Target, a phage ABA sandwich domain-containing protein from the Bacillus cereus group: MDTLSICNETVNHQVATEVLGWEFNSEEGCYYEVTCGAKSRVMEKHDWNPIENLNQSWKVIEHFKKKGFTYNLVEVTKELVEFLELEIIGLGDTLCRIYKETGEFFIFDSHESVANTPMQAICLTGIQVARGEVSHEHEDRNNE

Starting nanobody, numbered sequentially along its chain: EVQLVESGGGLVQAGGSLRLSCVASGITIRRDNMAWYRQPPGNERDWVATILNKVTFYADSVKGRFTVSRDNAKNTLYLQMNSLEPEDTATYYCWDDNRKIWGQGTLVTVSS

All structures here are computed, so every effect on binding is a prediction rather than a measurement.

## Candidate 1

Q: Nanobody N53 hydrogen-bonds to the backbone of target V114, and T56 bonds through its own backbone to target R131. Give me a call on N53L+T56I: keep, cut, or indifferent?

A: Cut; predicted binding worsens. No reliable pose emerges to show why the greasier pair fails, and the starting design remains the incumbent.

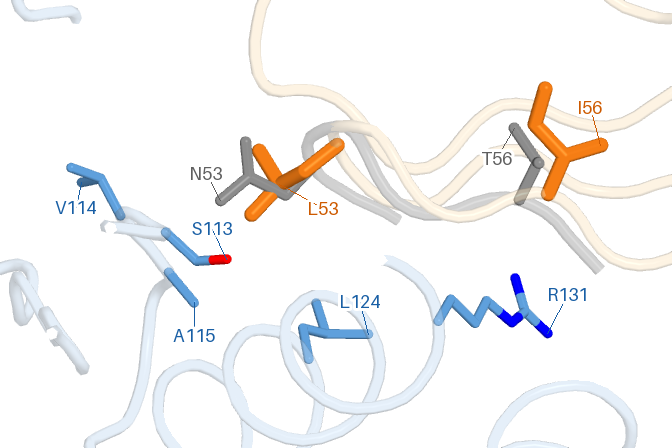
N53L+T56I near target V114 and R131, with old side chains gray, new ones orange and target residues blue. Dashes in these pictures mark polar contacts in a single prediction; a bond that most other predictions lack is treated as absent in the text.

## Candidate 2

Q: Nanobody R30 forms a salt bridge with target E87 and rests on I89, while D97 and K100 meet target C7 and L4. Tighter or looser binding after R30Y+D97L+K100R?

A: Looser, by prediction. Two charges disappear together, but the uncertain pose leaves the cause open.

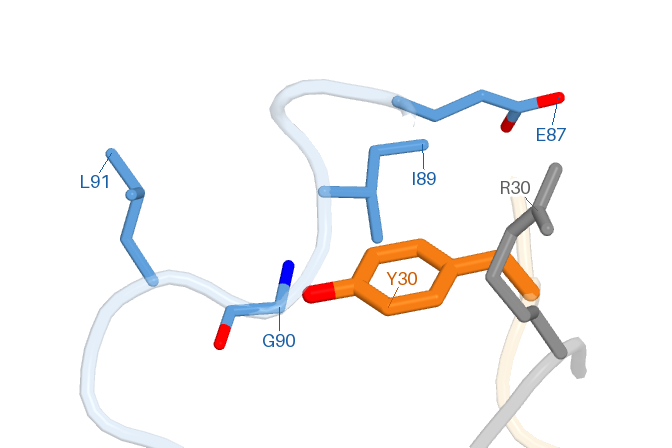
R30Y overlaid on the incumbent's pose, near target E87 and I89.

## Candidate 3

Q: Nanobody R31 pairs with target D93, N53 bonds to target V114, and W95 grazes target T3. May I ask whether R31Q+N53V+W95Y is bad news for binding?

A: Yes, it is predicted bad news, with no dependable pose. Neutral glutamine cannot preserve the salt bridge, which may contribute.

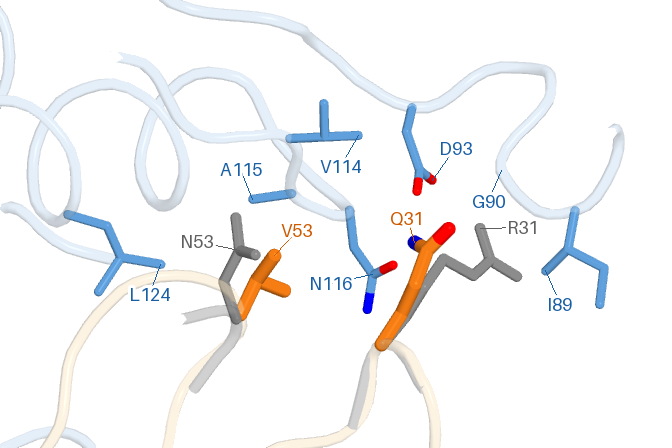
R31Q+N53V overlaid on the incumbent's pose, near target D93 and V114.

## Candidate 4

Q: Nanobody N33 brushes target C7, K54 skims target E112 and Q128, and K100 leans on target L4. Keep, cut, or indifferent on N33P+K54N+K100E?

A: Indifferent; predicted binding is flat, so the incumbent stays. P33 settles against target C7, but N54 and E100 have no steady partners, the pose shifts, and nanobody W47 leaves target I6. Gains and losses may cancel.

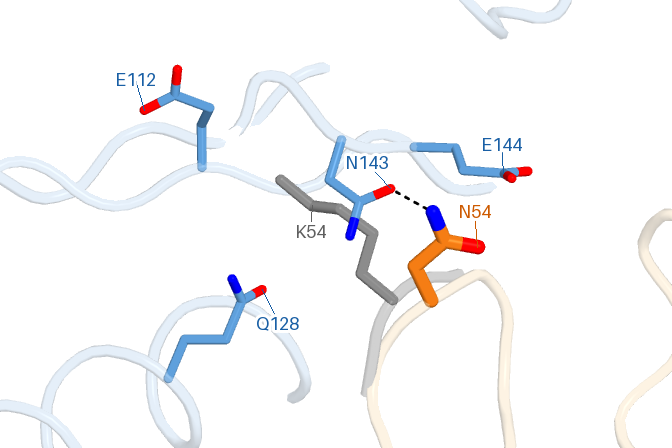
K54N near target E112 and Q128.

## Candidate 5

Q: Nanobody F57 covers target T10, V11, Q14, L124 and I127, while N53 and D97 meet target V114 and C7. Tighter or looser after N53D+F57R+D97E?

A: Looser in the model, with the placement unresolved. Putting arginine's charge against a largely nonpolar patch is one plausible cost.

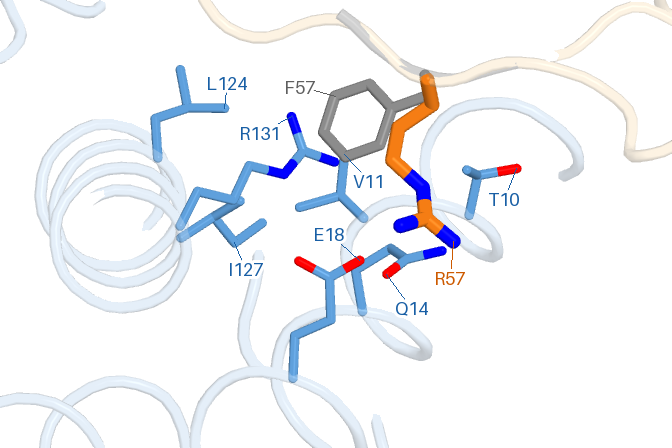
F57R overlaid on the incumbent's pose, near target V11, Q14 and I127.

## Candidate 6

Q: Nanobody L52 rests on target L124, N33 brushes target C7, and K54 skims target E112 and Q128. Is N33P+L52W+K54Q bad news?

A: No, predicted binding improves, and this becomes the incumbent. W52 spans target C7, N8, V11, I51, Q120 and L124, P33 presses on target C7, and Q54 grazes target Q128. Nanobody D97 gains a hydrogen bond to target S5, and Y37 trades target T3 for I6. The large indole probably fills space between helices, though its effect is not isolated.

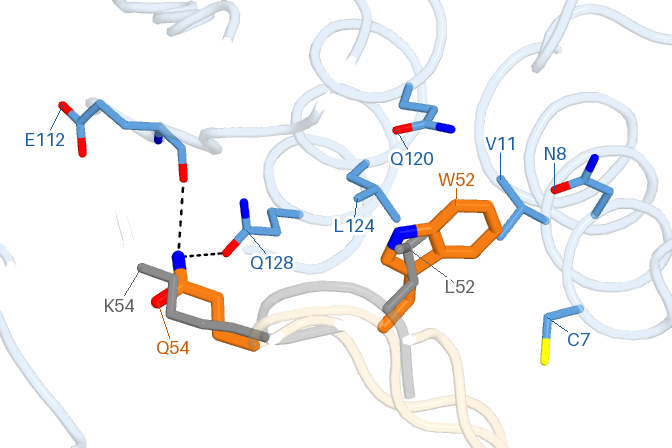
L52W+K54Q near target C7, V11, L124 and Q128.

## Candidate 7

Q: Nanobody A35 just reaches target C7, and V55 lies against target L124 and Q128. Your call on A35V+V55R: keep, cut, or indifferent?

A: Cut; predicted binding worsens sharply, and no trustworthy pose remains. Both side chains grow, so crowding is a possible cause.

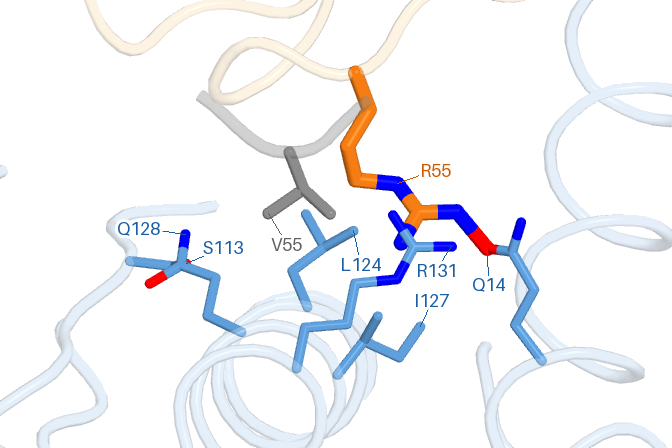
V55R near target L124, I127 and Q128.

## Candidate 8

Q: Nanobody T50 sits against target C7, while N53 and T56 bond to target V114 and R131. Tighter or looser after T50R+N53Y+T56V?

A: Far looser, as computed. The pose is uncertain, but a long, charged arginine may fit poorly where threonine meets the helix.

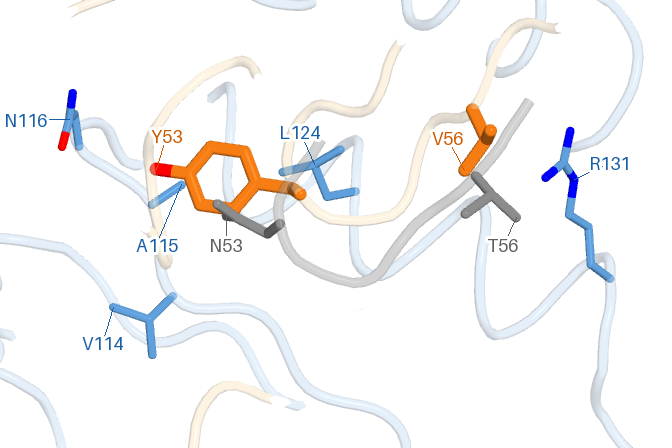
N53Y+T56V near target V114, L124 and R131.

## Candidate 9

Q: Nanobody D97 hydrogen-bonds to target S5 and the backbone of I6 and C7, while N53 and T56 bond to target V114 and R131. Would N53Q+T56N+D97T be bad news?

A: Yes, very bad news for predicted binding, with no settled pose. Aspartate suits the exposed backbone NH groups at a helix's start, and threonine may be a poor substitute.

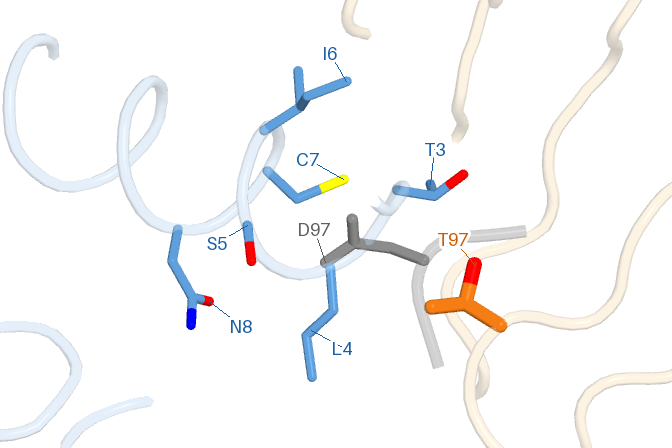
D97T near target S5, I6 and C7.

## Candidate 10

Q: Nanobody R30 holds target E87 by a salt bridge and a backbone hydrogen bond, while N98 and R99 lack steady partners. Keep, cut, or indifferent on R30S+N98D+R99N?

A: Indifferent; modelled binding is flat, and the incumbent stands. None of the new residues engages the target steadily, suggesting that this salt bridge is dispensable.

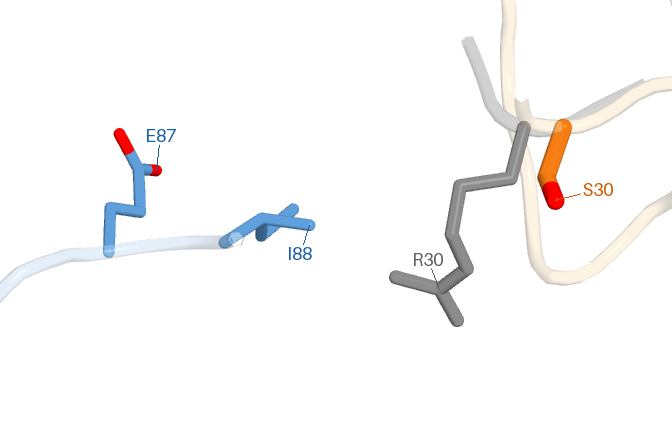
R30S near target E87 and I88.

## Candidate 11

Q: Nanobody R31 pairs with target D93, W52 spans the patch around target V11 and L124, and N53 bonds to target V114. Tighter or looser after R31G+W52N+N53L?

A: Much looser, by prediction, without a credible pose. Giving up both the salt bridge and the broad aromatic surface probably costs too much.

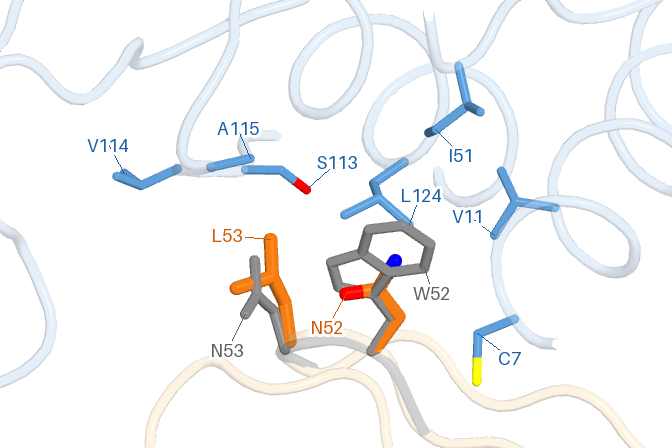
W52N+N53L overlaid on the incumbent's pose, near target V11, V114 and L124.

## Candidate 12

Q: Nanobody F57 covers target T10, V11, Q14 and I127, while R99 has no lasting contact. May I ask whether F57T+R99N is bad news?

A: No, it is predicted good news, and both mutations carry forward. T57 retains target T10 and Q14, while N99 stays free. Nanobody T50 gains target I6 and a hydrogen bond to T10, and V55 trades target Q128 for I127. A smaller residue at 57 may let its neighbors seat better.

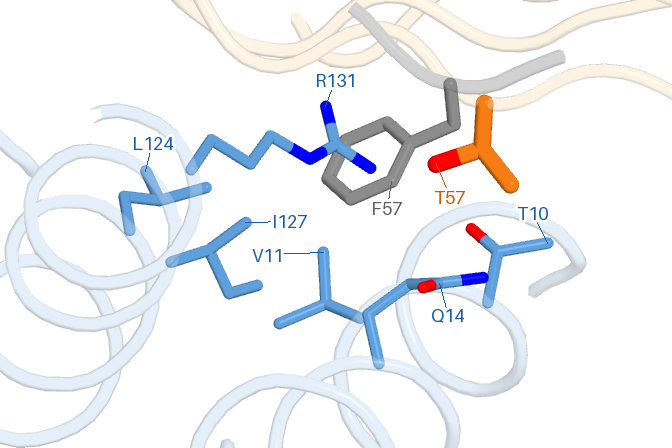
F57T near target T10, V11, Q14 and I127.

## Candidate 13

Q: Nanobody R31 engages target D93 and V114, P33 rests on target C7, and T56 bonds to target R131. Give me a call on R31W+P33S+T56L: keep, cut, or indifferent?

A: Cut; predicted binding falls steeply, and the pose is unreliable. Losing arginine's charge or proline's rigidity could each matter.

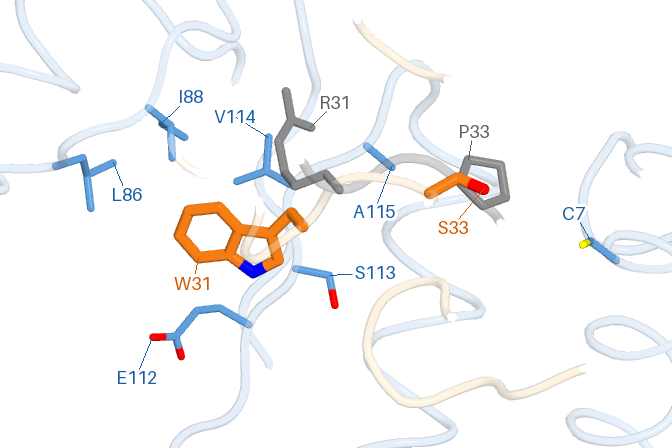
R31W+P33S near target C7 and V114.

## Candidate 14

Q: Nanobody T28 grazes target I89, while D97 bonds to target S5 and nestles against S5 and C7. Tighter or looser after T28A+D97T?

A: Far looser in the model. T97 meets target L4 instead, and A28 skims target E87 and I88. Nanobody W95 gains target T3, but R30 loses its salt bridge and R31 leaves target V114. As in candidate 9, losing aspartate at the helix's start is the suspected cause.

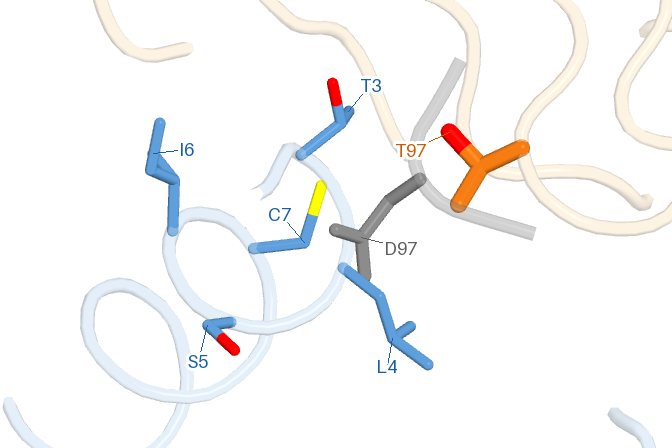
D97T near target L4, S5 and C7.

## Candidate 15

Q: Nanobody N53 bonds to target V114 and touches L124, while T57 meets target T10 and Q14. Is N53G+T57K bad news?

A: Yes, predicted binding is far worse, with no clear placement. Together with candidate 5, this suggests that position 57 tolerates long, positive side chains poorly.

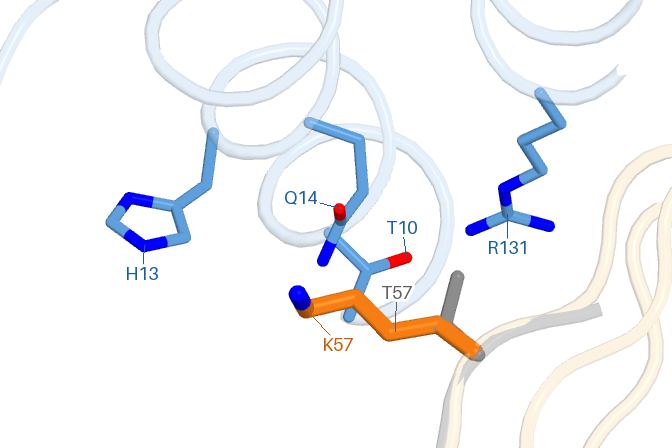
T57K overlaid on the incumbent's pose, near target T10 and Q14.

## Candidate 16

Q: Nanobody R30 pairs with target E87, D32 has no steady partner, and T57 meets target T10 and Q14. Keep, cut, or indifferent on R30S+D32N+T57F?

A: Cut; computed binding worsens. S30 and N32 make no lasting contact. F57 regains target V11 and I127, but despite other gains, nanobody W47 and T50 lose target I6, and T50 loses its bond to target T10. The ring may prop its neighbors away.

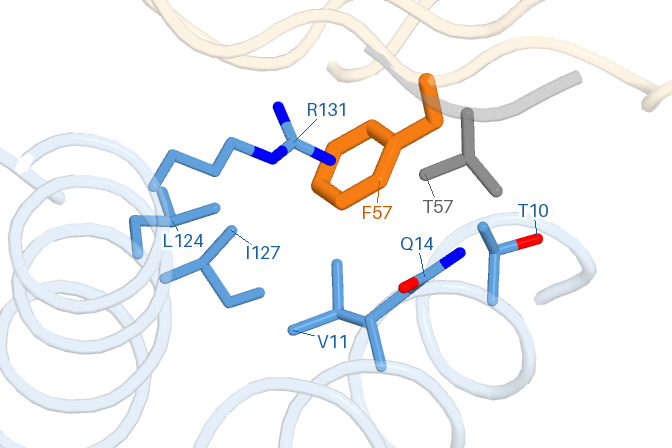
T57F near target T10, V11 and I127.

## Candidate 17

Q: Nanobody T28, A35 and Q54 only brush target I89, I6 and Q128, respectively. Tighter or looser after T28S+A35L+Q54E?

A: Much looser, by prediction. L35 reaches target C7, S28 sits free, and E54 still brushes target Q128. Nanobody Y37 slips from target I6 to T3, W47 leaves target T10, and R31 loses its bond to target V114. As in candidate 7, bulk at 35 may wedge the surfaces apart.

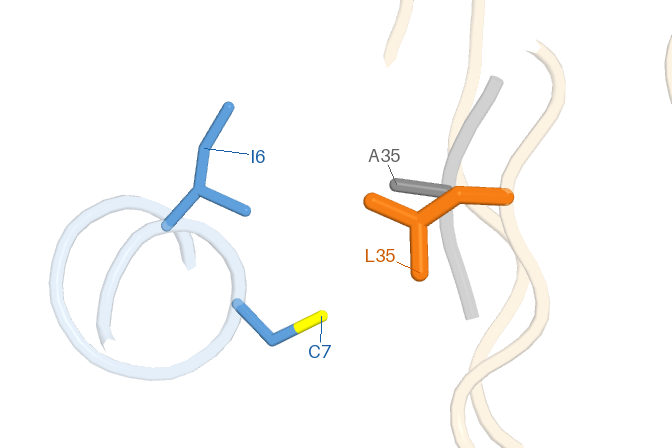
A35L near target I6 and C7.

## Candidate 18

Q: Nanobody R30 pairs with target E87, N53 engages target V114 and L124, and N98 grazes target N116. Would R30S+N53G+N98Q be bad news?

A: No, predicted binding improves, giving a new incumbent. S30 and G53 lack steady contacts, and Q98 still grazes target N116. Nanobody R31 no longer rests on target V114, but D97 gains bonds to the backbone of target I6 and C7. Glycine may let the loop relax, and its presence here points toward T57K as the problem in candidate 15.

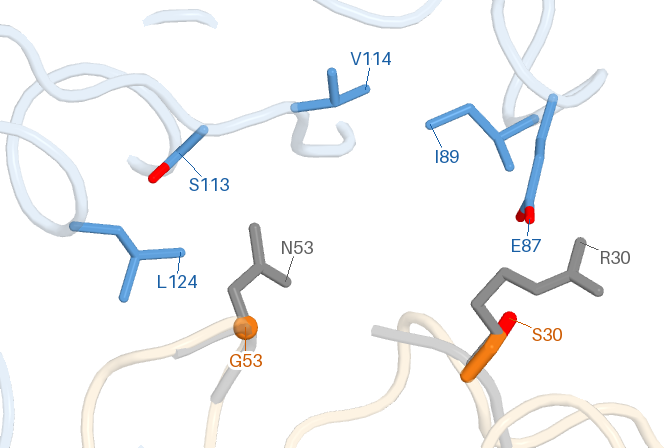
N53G+R30S near target E87, V114 and L124.

## What the target wants

Candidate 18 is the best overall and is predicted to bind far better than the start. It carries R30S+N33P+L52W+N53G+K54Q+F57T+N98Q+R99N.

Final sequence: EVQLVESGGGLVQAGGSLRLSCVASGITISRDPMAWYRQPPGNERDWVATIWGQVTTYADSVKGRFTVSRDNAKNTLYLQMNSLEPEDTATYYCWDDQNKIWGQGTLVTVSS

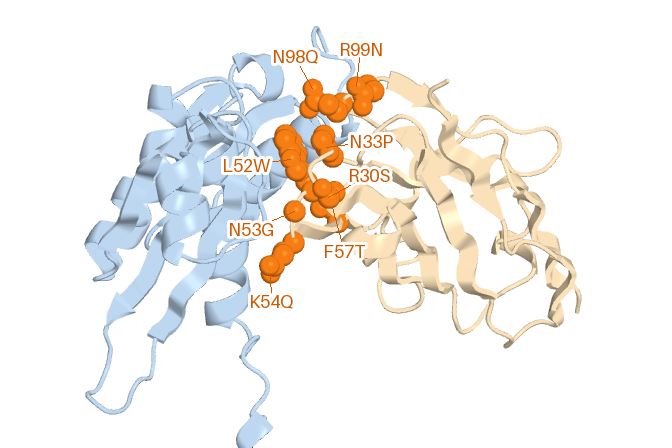
The final complex, with the target pale blue, the nanobody pale orange and side chains changed from the start as orange spheres.

The predictions favor close packing against the target's helices. A large aromatic at nanobody 52 spans the patch around target C7, V11 and L124. Nanobody P33, Y37, W47 and T50 together cover target I6, C7 and T10. Compact side chains suit 55 and 57, with valine on target L124 and I127, and threonine hydrogen-bonding to target Q14.

The favored polar anchors are nanobody D97 at target S5 through C7, R31 at target D93, and the T56 backbone at target R131. The contacts of nanobody R30 and N53 appear expendable.

The predictions disfavor bulk at nanobody 35, long positive side chains at 50, 55 or 57, and replacing R31, W52, T56 or D97. Every candidate combines mutations, so each of these preferences remains an inference.